# Fitting an antibody to a proline–tRNA ligase editing protein

How can an antibody grip a surface that mixes exposed charges with small nonpolar patches? Burying a charge costs it its water, and nonpolar contact pays only where shapes match. The target here is a proline–tRNA ligase editing protein from unclassified Pelagibacteraceae, and the binder is an antibody Fv. All structures and binding effects below are computed, not measured.

Target sequence: MSINSVTKHLSEIAPDLIVIEHEKETASAEEAAEVHGVYVGQIVKTMALVVEDPILVMIAGDMKLDNKKYKTTFNKKAKMLNPEDTMKITSHPVGGVCPFGLPEKLKIYADISLNDYEKVIPAAGSRNSSVIVDRARLISLLDAKIIDVSVKK

Starting Fv: VH: EVQLLESGPELVRLGASVKVSCKASGYTFTDSLIYWVKQSHGKSLEWIGYINPAIDFISYNQKFKGKATLTVDKSSSTAFMHLNSLTSEDSAVYYCARRFITLSDDDGMQYWGQGTSVTVSS VL: DIVMTQAAPSVPVTPGESVSISCRSSKSVLKISGHYKLYWFLQRPGQSPQLLIYRSSNRASGVPDRFSGSGSGTAFTLRISKVEAEDVGVYYCMQRSDLSVTFGGGTKLDVK

Backbone model:
Amino acid sequence: MSINSVTKHLSEIAPDLIVIEHEKETASAEEAAEVHGVYVGQIVKTMALVVEDPILVMIAGDMKLDNKKYKTTFNKKAKMLNPEDTMKITSHPVGGVCPFGLPEKLKIYADISLNDYEKVIPAAGSRNSSVIVDRARLISLLDAKIIDVSVKK
Amino acid sequence: EVQLLESGPELVRLGASVKVSCKASGYTFTDSLIYWVKQSHGKSLEWIGYINPAIDFISYNQKFKGKATLTVDKSSSTAFMHLNSLTSEDSAVYYCARRFITLSDDDGMQYWGQGTSVTVSS
Amino acid sequence: DIVMTQAAPSVPVTPGESVSISCRSSKSVLKISGHYKLYWFLQRPGQSPQLLIYRSSNRASGVPDRFSGSGSGTAFTLRISKVEAEDVGVYYCMQRSDLSVTFGGGTKLDVK
Repeated sequence: MSINSVTKHLSEIAPDLIVIEHEKETASAEEAAEVHGVYVGQIVKTMALVVEDPILVMIAGDMKLDNKKYKTTFNKKAKMLNPEDTMKITSHPVGGVCPFGLPEKLKIYADISLNDYEKVIPAAGSRNSSVIVDRARLISLLDAKIIDVSVKK
Repeated sequence: EVQLLESGPELVRLGASVKVSCKASGYTFTDSLIYWVKQSHGKSLEWIGYINPAIDFISYNQKFKGKATLTVDKSSSTAFMHLNSLTSEDSAVYYCARRFITLSDDDGMQYWGQGTSVTVSS
Repeated sequence: DIVMTQAAPSVPVTPGESVSISCRSSKSVLKISGHYKLYWFLQRPGQSPQLLIYRSSNRASGVPDRFSGSGSGTAFTLRISKVEAEDVGVYYCMQRSDLSVTFGGGTKLDVK
């Protein structure tokens, strides 16, 4: 279901981007990095949060959300969507959230931590799928706004 | 069938360089990492580095940084290892090996090249 | 830097007997997923290494069931029951729990 919506969306906006399915789930950014043989910072974590409405924030896999920076940026305390609402709003399970294939348009933000690498690897709608994409292209395709809301883990 | 075919034996002079090739067949080249391993005569296996052809990511053993350079040519499904400034300590058999990008049964290095003998003479 | 140690450089064995080969890592090779990134290889004379065991305890395809792997933490064992003459060679453990890879020094199985 979620992979199908991501595949459909990518076929419309970037048909050369291929969803890669893995035989087993990757439960963490560290495991995903090991599978691909890359730095953890090249893995993209997409978090579903609420400001007024649901938003998506992308950060590098070796970073964590900083509550103080987030509050400065959004004038709100960071609040994660629960797993049930994450699925309803994004059509993606927790651990597989990505900004493609959404049932409704959301505001999408990219943390500056993604700037450390030319290529990045977001999830693609499931815990066992991913897309390899140029960072600049990812930001451009999503019309993502650049923010600074993370710190090193 | 998955195969890794390495280039043939090399006899090279001290201080020269050599480029070893590893041609992959029987699978989609970008679905796997290519590892390079050194084995001096009568010695253990020593990891040199690996390359992820899908994103041109390279991890080197620190010992081989500056000595070895790993590249790929995706159009020919071929991985290369370049060794510079050769000394007698570089005389060894060099293997390439494939690791599938997965957590499945093939996450080990099941497929190896036949090995390339490099002999450095004065 | 994870050092892999195989304390016995050689183990003599008579065909039909069982043997165990030990490997220790200087740090844990356990990943968050619950998998030990620990692998065993056999290199027969004049041949490339052959994968025997992946992720500590799983036999690779085509490997006879007389080979088994076990271990946890930092201590790992390859067991060969009913050794056959074709099992002669050098056995290596390997870890790849991060972006780097290290091999043990090898254990030669000397089949009499």

Numbering is sequential along each chain, not by an antibody scheme. Binder residues carry VH or VL; other numbered residues belong to the target. Each variant is built on and compared with the current lead, initially the starting Fv, which has no reliably modelled pose.

## 1. VH L103F

Problem: What does an aromatic ring in CDR-H3, VH L103F, do?

Solution: The predicted effect is neutral, and the edit is dropped. Neither leucine nor phenylalanine yields a dependable pose, so there are no contacts to compare.

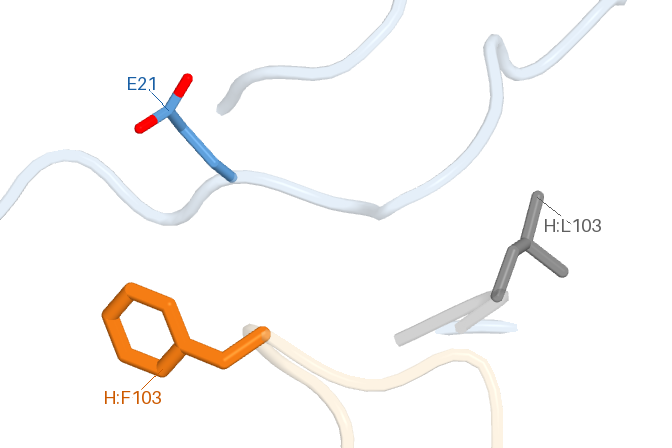
VH L103F near target Glu21, with the old binder overlaid on the new pose (old side chain gray, new orange, target residues blue). These views use one predicted model apiece and draw its polar contacts as dashes; the text goes by what most predictions agree on, which may be fewer bonds.

## 2. VH L33R

Problem: How does a positive charge in CDR-H1, VH L33R, fare?

Solution: The modelled interaction gets weaker, so leucine stays. A long, charged side chain replaces a nonpolar one, but with both poses uncertain, no contact explains the decline.

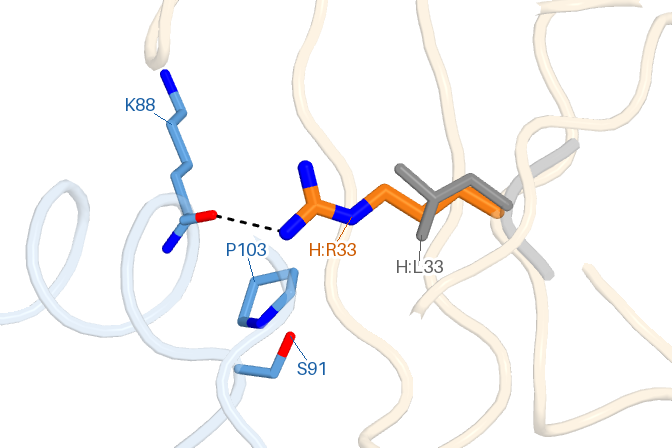
VH L33R with target Lys88, Ser91 and Pro103, the old binder overlaid on the new pose.

## 3. VH L33I

Problem: What happens with leucine's isomer at the same position, VH L33I?

Solution: The predicted effect is large and positive, and this variant becomes the current lead. A credible pose emerges, with VH Ile33 grazing target Val35, His36 and Gly37. Such light contact hardly explains the gain. Isoleucine branches nearer the backbone than leucine or arginine, and may help neighbouring loops settle against the target.

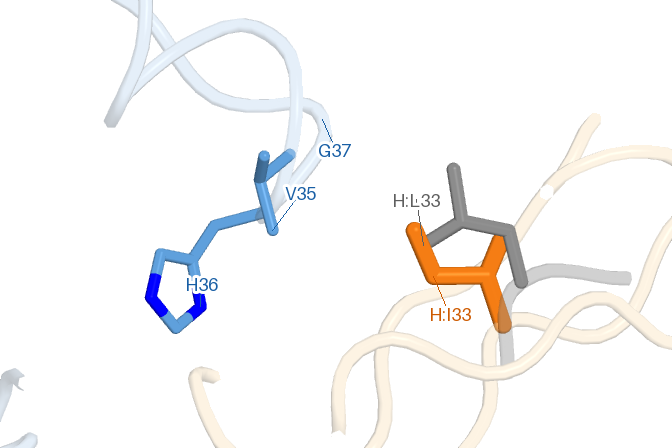
VH L33I beside target Val35, His36 and Gly37.

## 4. VH T102I

Problem: What follows when VH T102I removes a hydroxyl from CDR-H3?

Solution: The modelled interaction is essentially unchanged, and threonine stays. VH Thr102 brushes the target from Ile20 to Glu23, whereas isoleucine rests against His22. Closer packing may merely offset the loss of a polar group suited to these acidic surroundings.

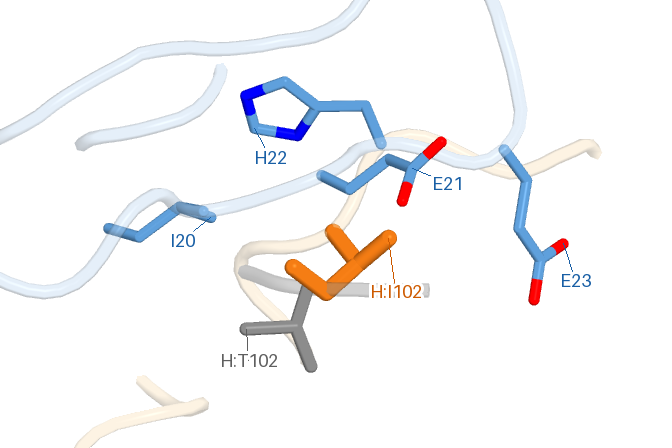
VH T102I with target Ile20, Glu21, His22 and Glu23.

## 5. VH A54Q/R99M/T102N and VL R55Q

Problem: How do VH A54Q/R99M/T102N and VL R55Q, spanning CDR-H2, CDR-H3 and CDR-L2, act together?

Solution: The predicted effect is strongly negative, and all are discarded. The pose becomes unreliable. In the current lead, VH Arg99 hydrogen-bonds to the backbone of target Val35, which methionine's side chain cannot do. VH Ala54 skims Lys119 and Ile132, where glutamine might be crowded. VH Thr102 touches only lightly, and VL Arg55 faces the like-charged Lys24. No single edit can be blamed.

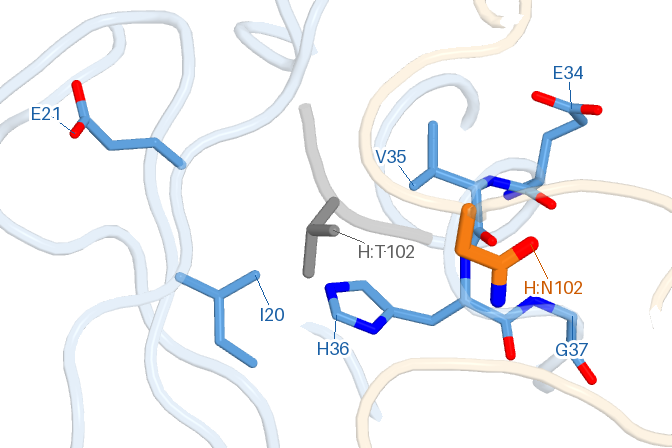
VH T102N overlaid on the earlier pose, with target Ile20, Glu21 and Glu34 through Gly37.

## 6. VH I101M

Problem: What does a flexible, unbranched side chain in CDR-H3, VH I101M, change?

Solution: The modelled interaction weakens, so isoleucine is retained. VH Ile101 lies against target Val35 while its backbone hydrogen-bonds to His22. Methionine contacts Val35 and His36, but that bond disappears, as do the VH Arg99 bond to Val35 and the VL Arg96 salt bridge with Glu34. The stiffer isoleucine probably holds the loop in register.

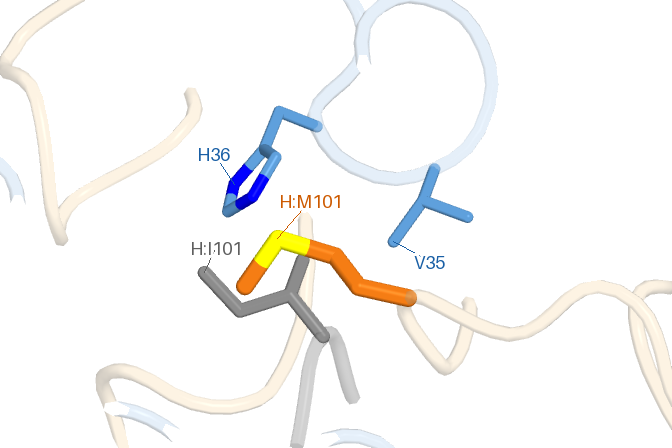
VH I101M beside target Val35 and His36.

## 7. VL K31E

Problem: What comes of reversing a charge in CDR-L1 with VL K31E?

Solution: The predicted effect is positive, making this the current lead. VL Lys31 only grazes target Glu34, whereas glutamate packs against it, and VL Arg96 now sits near Lys24. Both pairings bring like charges together, so these contacts do not explain the gain.

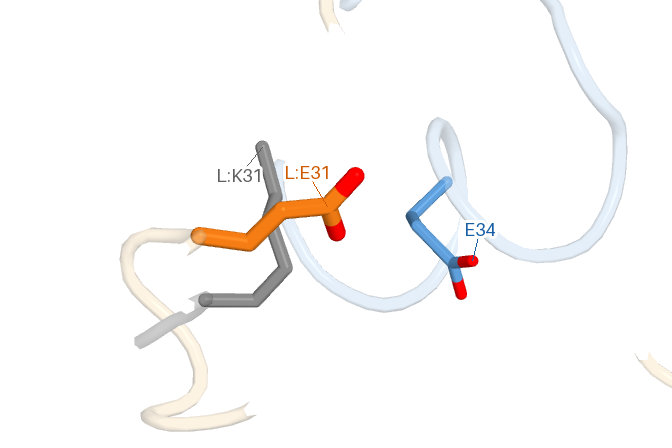
VL K31E beside target Glu34.

## 8. VH T30I/I55L/R99G and VL E31K

Problem: How does VH T30I/I55L/R99G, touching each VH CDR, fare alongside the reversion VL E31K?

Solution: The modelled interaction gets much weaker, and the set is dropped. No trustworthy pose remains. VH Thr30 has no steady contact to lose, but VH Ile55 nestles among target Val38, Lys119, Ile121 and Ile132, where leucine may fit differently. Glycine removes the VH Arg99 side chain that bonds to the Glu34 and Val35 backbone. VL Lys31 has already supported a pose, so suspicion falls mainly on the VH edits, though none is isolated.

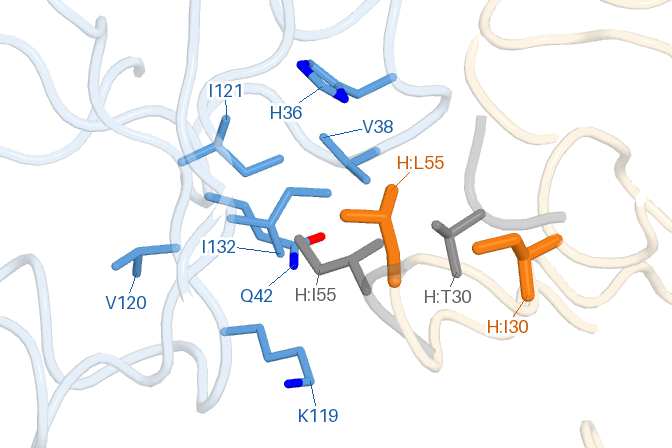
VH I55L and T30I with target residues including Val38, Lys119, Ile121 and Ile132.

## 9. VH S104V

Problem: What happens when VH S104V makes a small CDR-H3 residue nonpolar?

Solution: Predicted binding holds level, and the current lead stands. VH Ser104 bonds to target Glu23 through both backbone and side chain, and leans on Lys24. Valine keeps the backbone bond and packs against both residues, suggesting that the hydroxyl is replaceable.

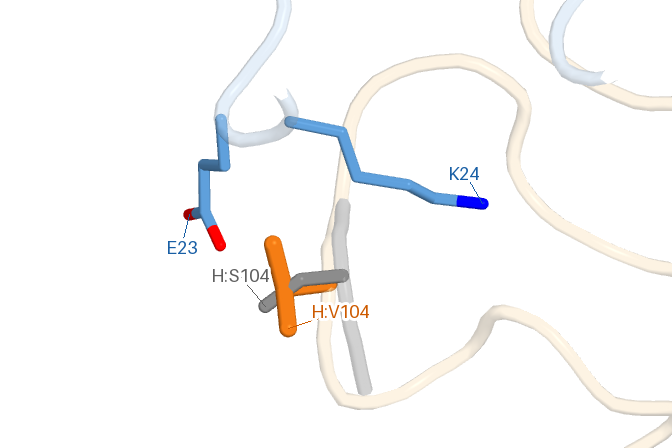
VH S104V with target Glu23 and Lys24.

## 10. VH L103K/S104V/D106S and VL K37L

Problem: What results from combining VH L103K/S104V/D106S in CDR-H3 with VL K37L in CDR-L1?

Solution: The modelled interaction gets stronger, and all these edits enter the current lead. VH Lys103 packs against target Glu23 as leucine does, adding a complementary charge but no salt bridge. VH Val104 behaves as in variant 9, and neither residue at VH 106 makes steady contact.

VL Leu37 keeps the packing on Glu34, giving up lysine's salt bridge there and its repulsive approach to Lys24. VL Ile32 shifts from target Glu30 to Glu31 and Glu34, and VL Ser33 gains a hydrogen bond to target Glu31. Better charge balance may contribute, but the credit belongs to the set; VH S104V alone is neutral.

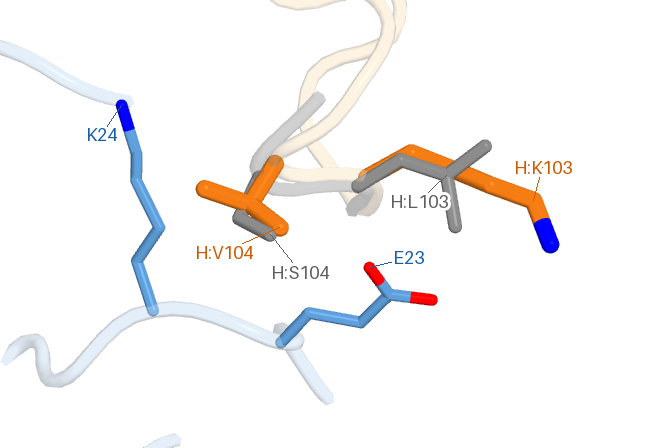
VH S104V and L103K with target Glu23 and Lys24.

## 11. VH Y50D/I55T/F57L and VL L37R

Problem: What is the result of VH Y50D/I55T/F57L around CDR-H2, together with VL L37R?

Solution: A large negative effect is predicted, so none is kept. The pose is no longer dependable. In the current lead, VH Tyr50 covers target Gly37 and bonds to its backbone, VH Phe57 spans Gly37, Val38 and Tyr39, and VH Ile55 occupies the patch around Ile121. Smaller or more polar replacements plausibly undo this packing. Arginine also returns a positive charge to VL 37, where leucine rests on Glu34. The contributions cannot be separated.

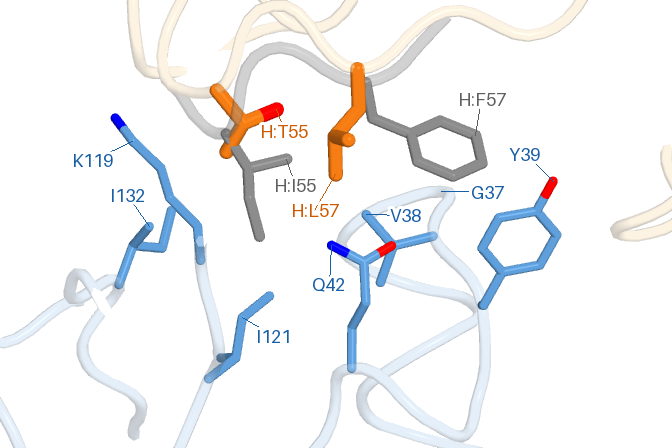
VH F57L and I55T overlaid on the earlier pose, with target residues including Gly37, Val38, Tyr39 and Ile121.

## 12. VL R96K

Problem: How does exchanging positive side chains in CDR-L3, VL R96K, play out?

Solution: There is no appreciable predicted change, and arginine stays. Both residues form a salt bridge with target Glu34, suggesting that the charge is what counts. Lysine avoids arginine's close approach to Lys24, but VL Arg55 moves near it instead.

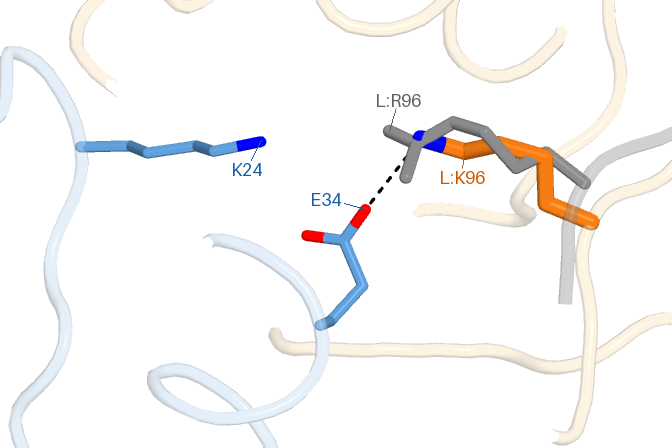
VL R96K with target Lys24 and Glu34.

## 13. VH N52S

Problem: What does a shorter polar residue in CDR-H2, VH N52S, do?

Solution: The predicted effect is negative, so asparagine remains. VH Asn52 hydrogen-bonds to the backbone of target His36, whereas serine scarcely reaches that residue. The lost reach probably matters, and VL Arg55 also presses against the like-charged Lys24.

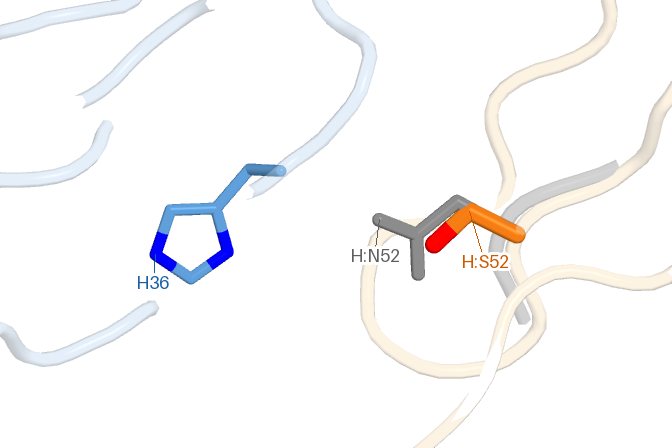
VH N52S beside target His36.

## 14. VH Y50N

Problem: What happens when VH Y50N replaces a CDR-H2 ring with an amide?

Solution: The modelled interaction becomes weaker, and tyrosine is kept. Asparagine loses both the packing on target Gly37 and the bond to its backbone. New contacts, VH Phe57 with Gln42 and VL Leu99 with Gly37, apparently fail to compensate. Glycine leaves its backbone exposed, which likely suits a flat ring carrying a hydroxyl.

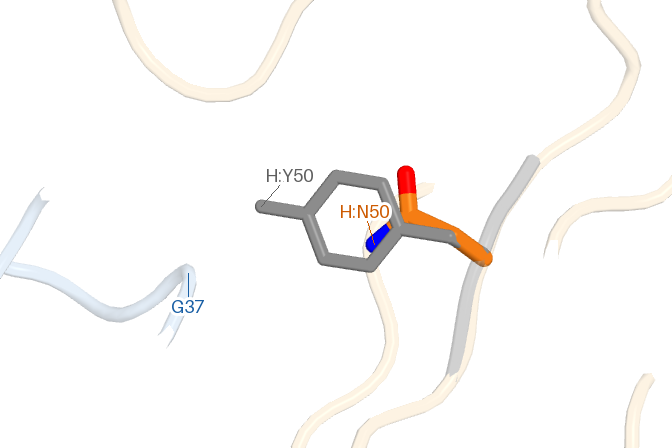
VH Y50N beside target Gly37.

## 15. VL I32L

Problem: How does moving a side-chain branch in CDR-L1, VL I32L, affect the design?

Solution: The modelled interaction stays about the same, and the edit is not adopted. VL Ile32 packs against target Glu31 and Glu34, while leucine shifts to Glu30. The VH Asp107 salt bridge with Lys24 goes, but so does the approach of VL Arg96 to that lysine. Gains and losses may cancel.

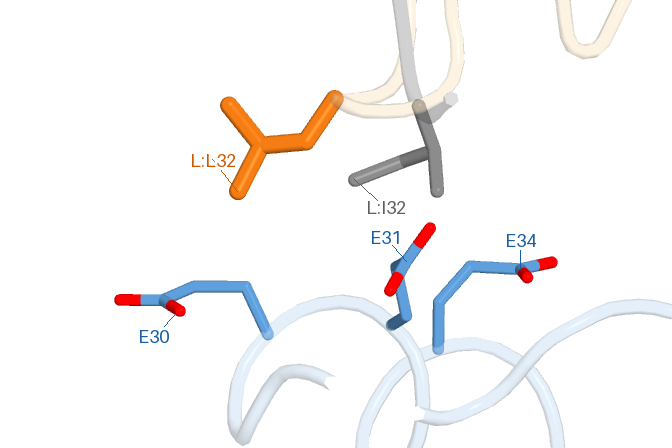
VL I32L with target Glu30, Glu31 and Glu34.

## What this target wants

The best design is variant 10, carrying VH L33I/L103K/S104V/D106S and VL K31E/K37L. It has a confidently modelled interface and is predicted to bind far better than the start.

Final Fv: VH: EVQLLESGPELVRLGASVKVSCKASGYTFTDSIIYWVKQSHGKSLEWIGYINPAIDFISYNQKFKGKATLTVDKSSSTAFMHLNSLTSEDSAVYYCARRFITKVDSDGMQYWGQGTSVTVSS VL: DIVMTQAAPSVPVTPGESVSISCRSSKSVLEISGHYLLYWFLQRPGQSPQLLIYRSSNRASGVPDRFSGSGSGTAFTLRISKVEAEDVGVYYCMQRSDLSVTFGGGTKLDVK

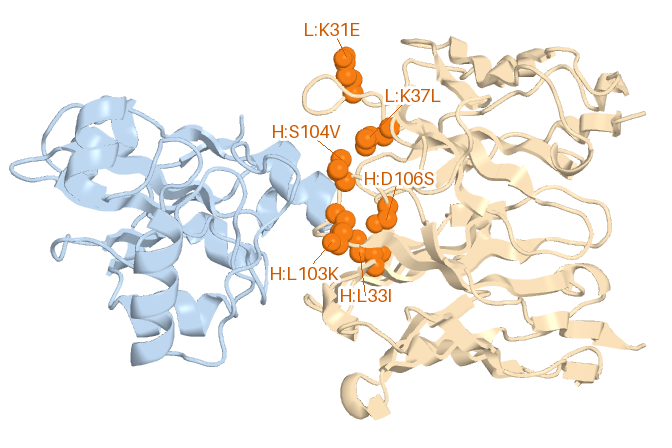
The final complex, target pale blue and binder pale orange, with side chains that differ from the start as orange spheres.

The predictions favor side chains that reach the target's exposed backbone: VH Tyr50 to Gly37, VH Asn52 to His36 and VH Arg99 to Val35. Beside them, nonpolar VH Ile55, VH Phe57 and VL Leu99 cover the patch around Val38. VH Arg99, Ile55 and Phe57 are varied only in combinations, so their individual importance is inferred.

Isoleucine is preferred at VH 33 and VH 101, probably for its shape. CDR-H3 binds target His22 and Glu23 largely through its own backbone, and side chains at VH 102 and VH 104 have some latitude, as does VL 32. Salt bridges complete the interface: VH Asp56 with Lys119, VH Asp107 with Lys24, and VL 96, as arginine or lysine, with Glu34.

The predictions argue against shortening VH Tyr50 or VH Asn52, placing arginine at VH 33 or methionine at VH 101, and replacing several central contacts at once. They also caution against choosing by charge alone, since acidic Glu34 lies near basic Lys24, and VL Glu31 is favored despite its acidic neighbour.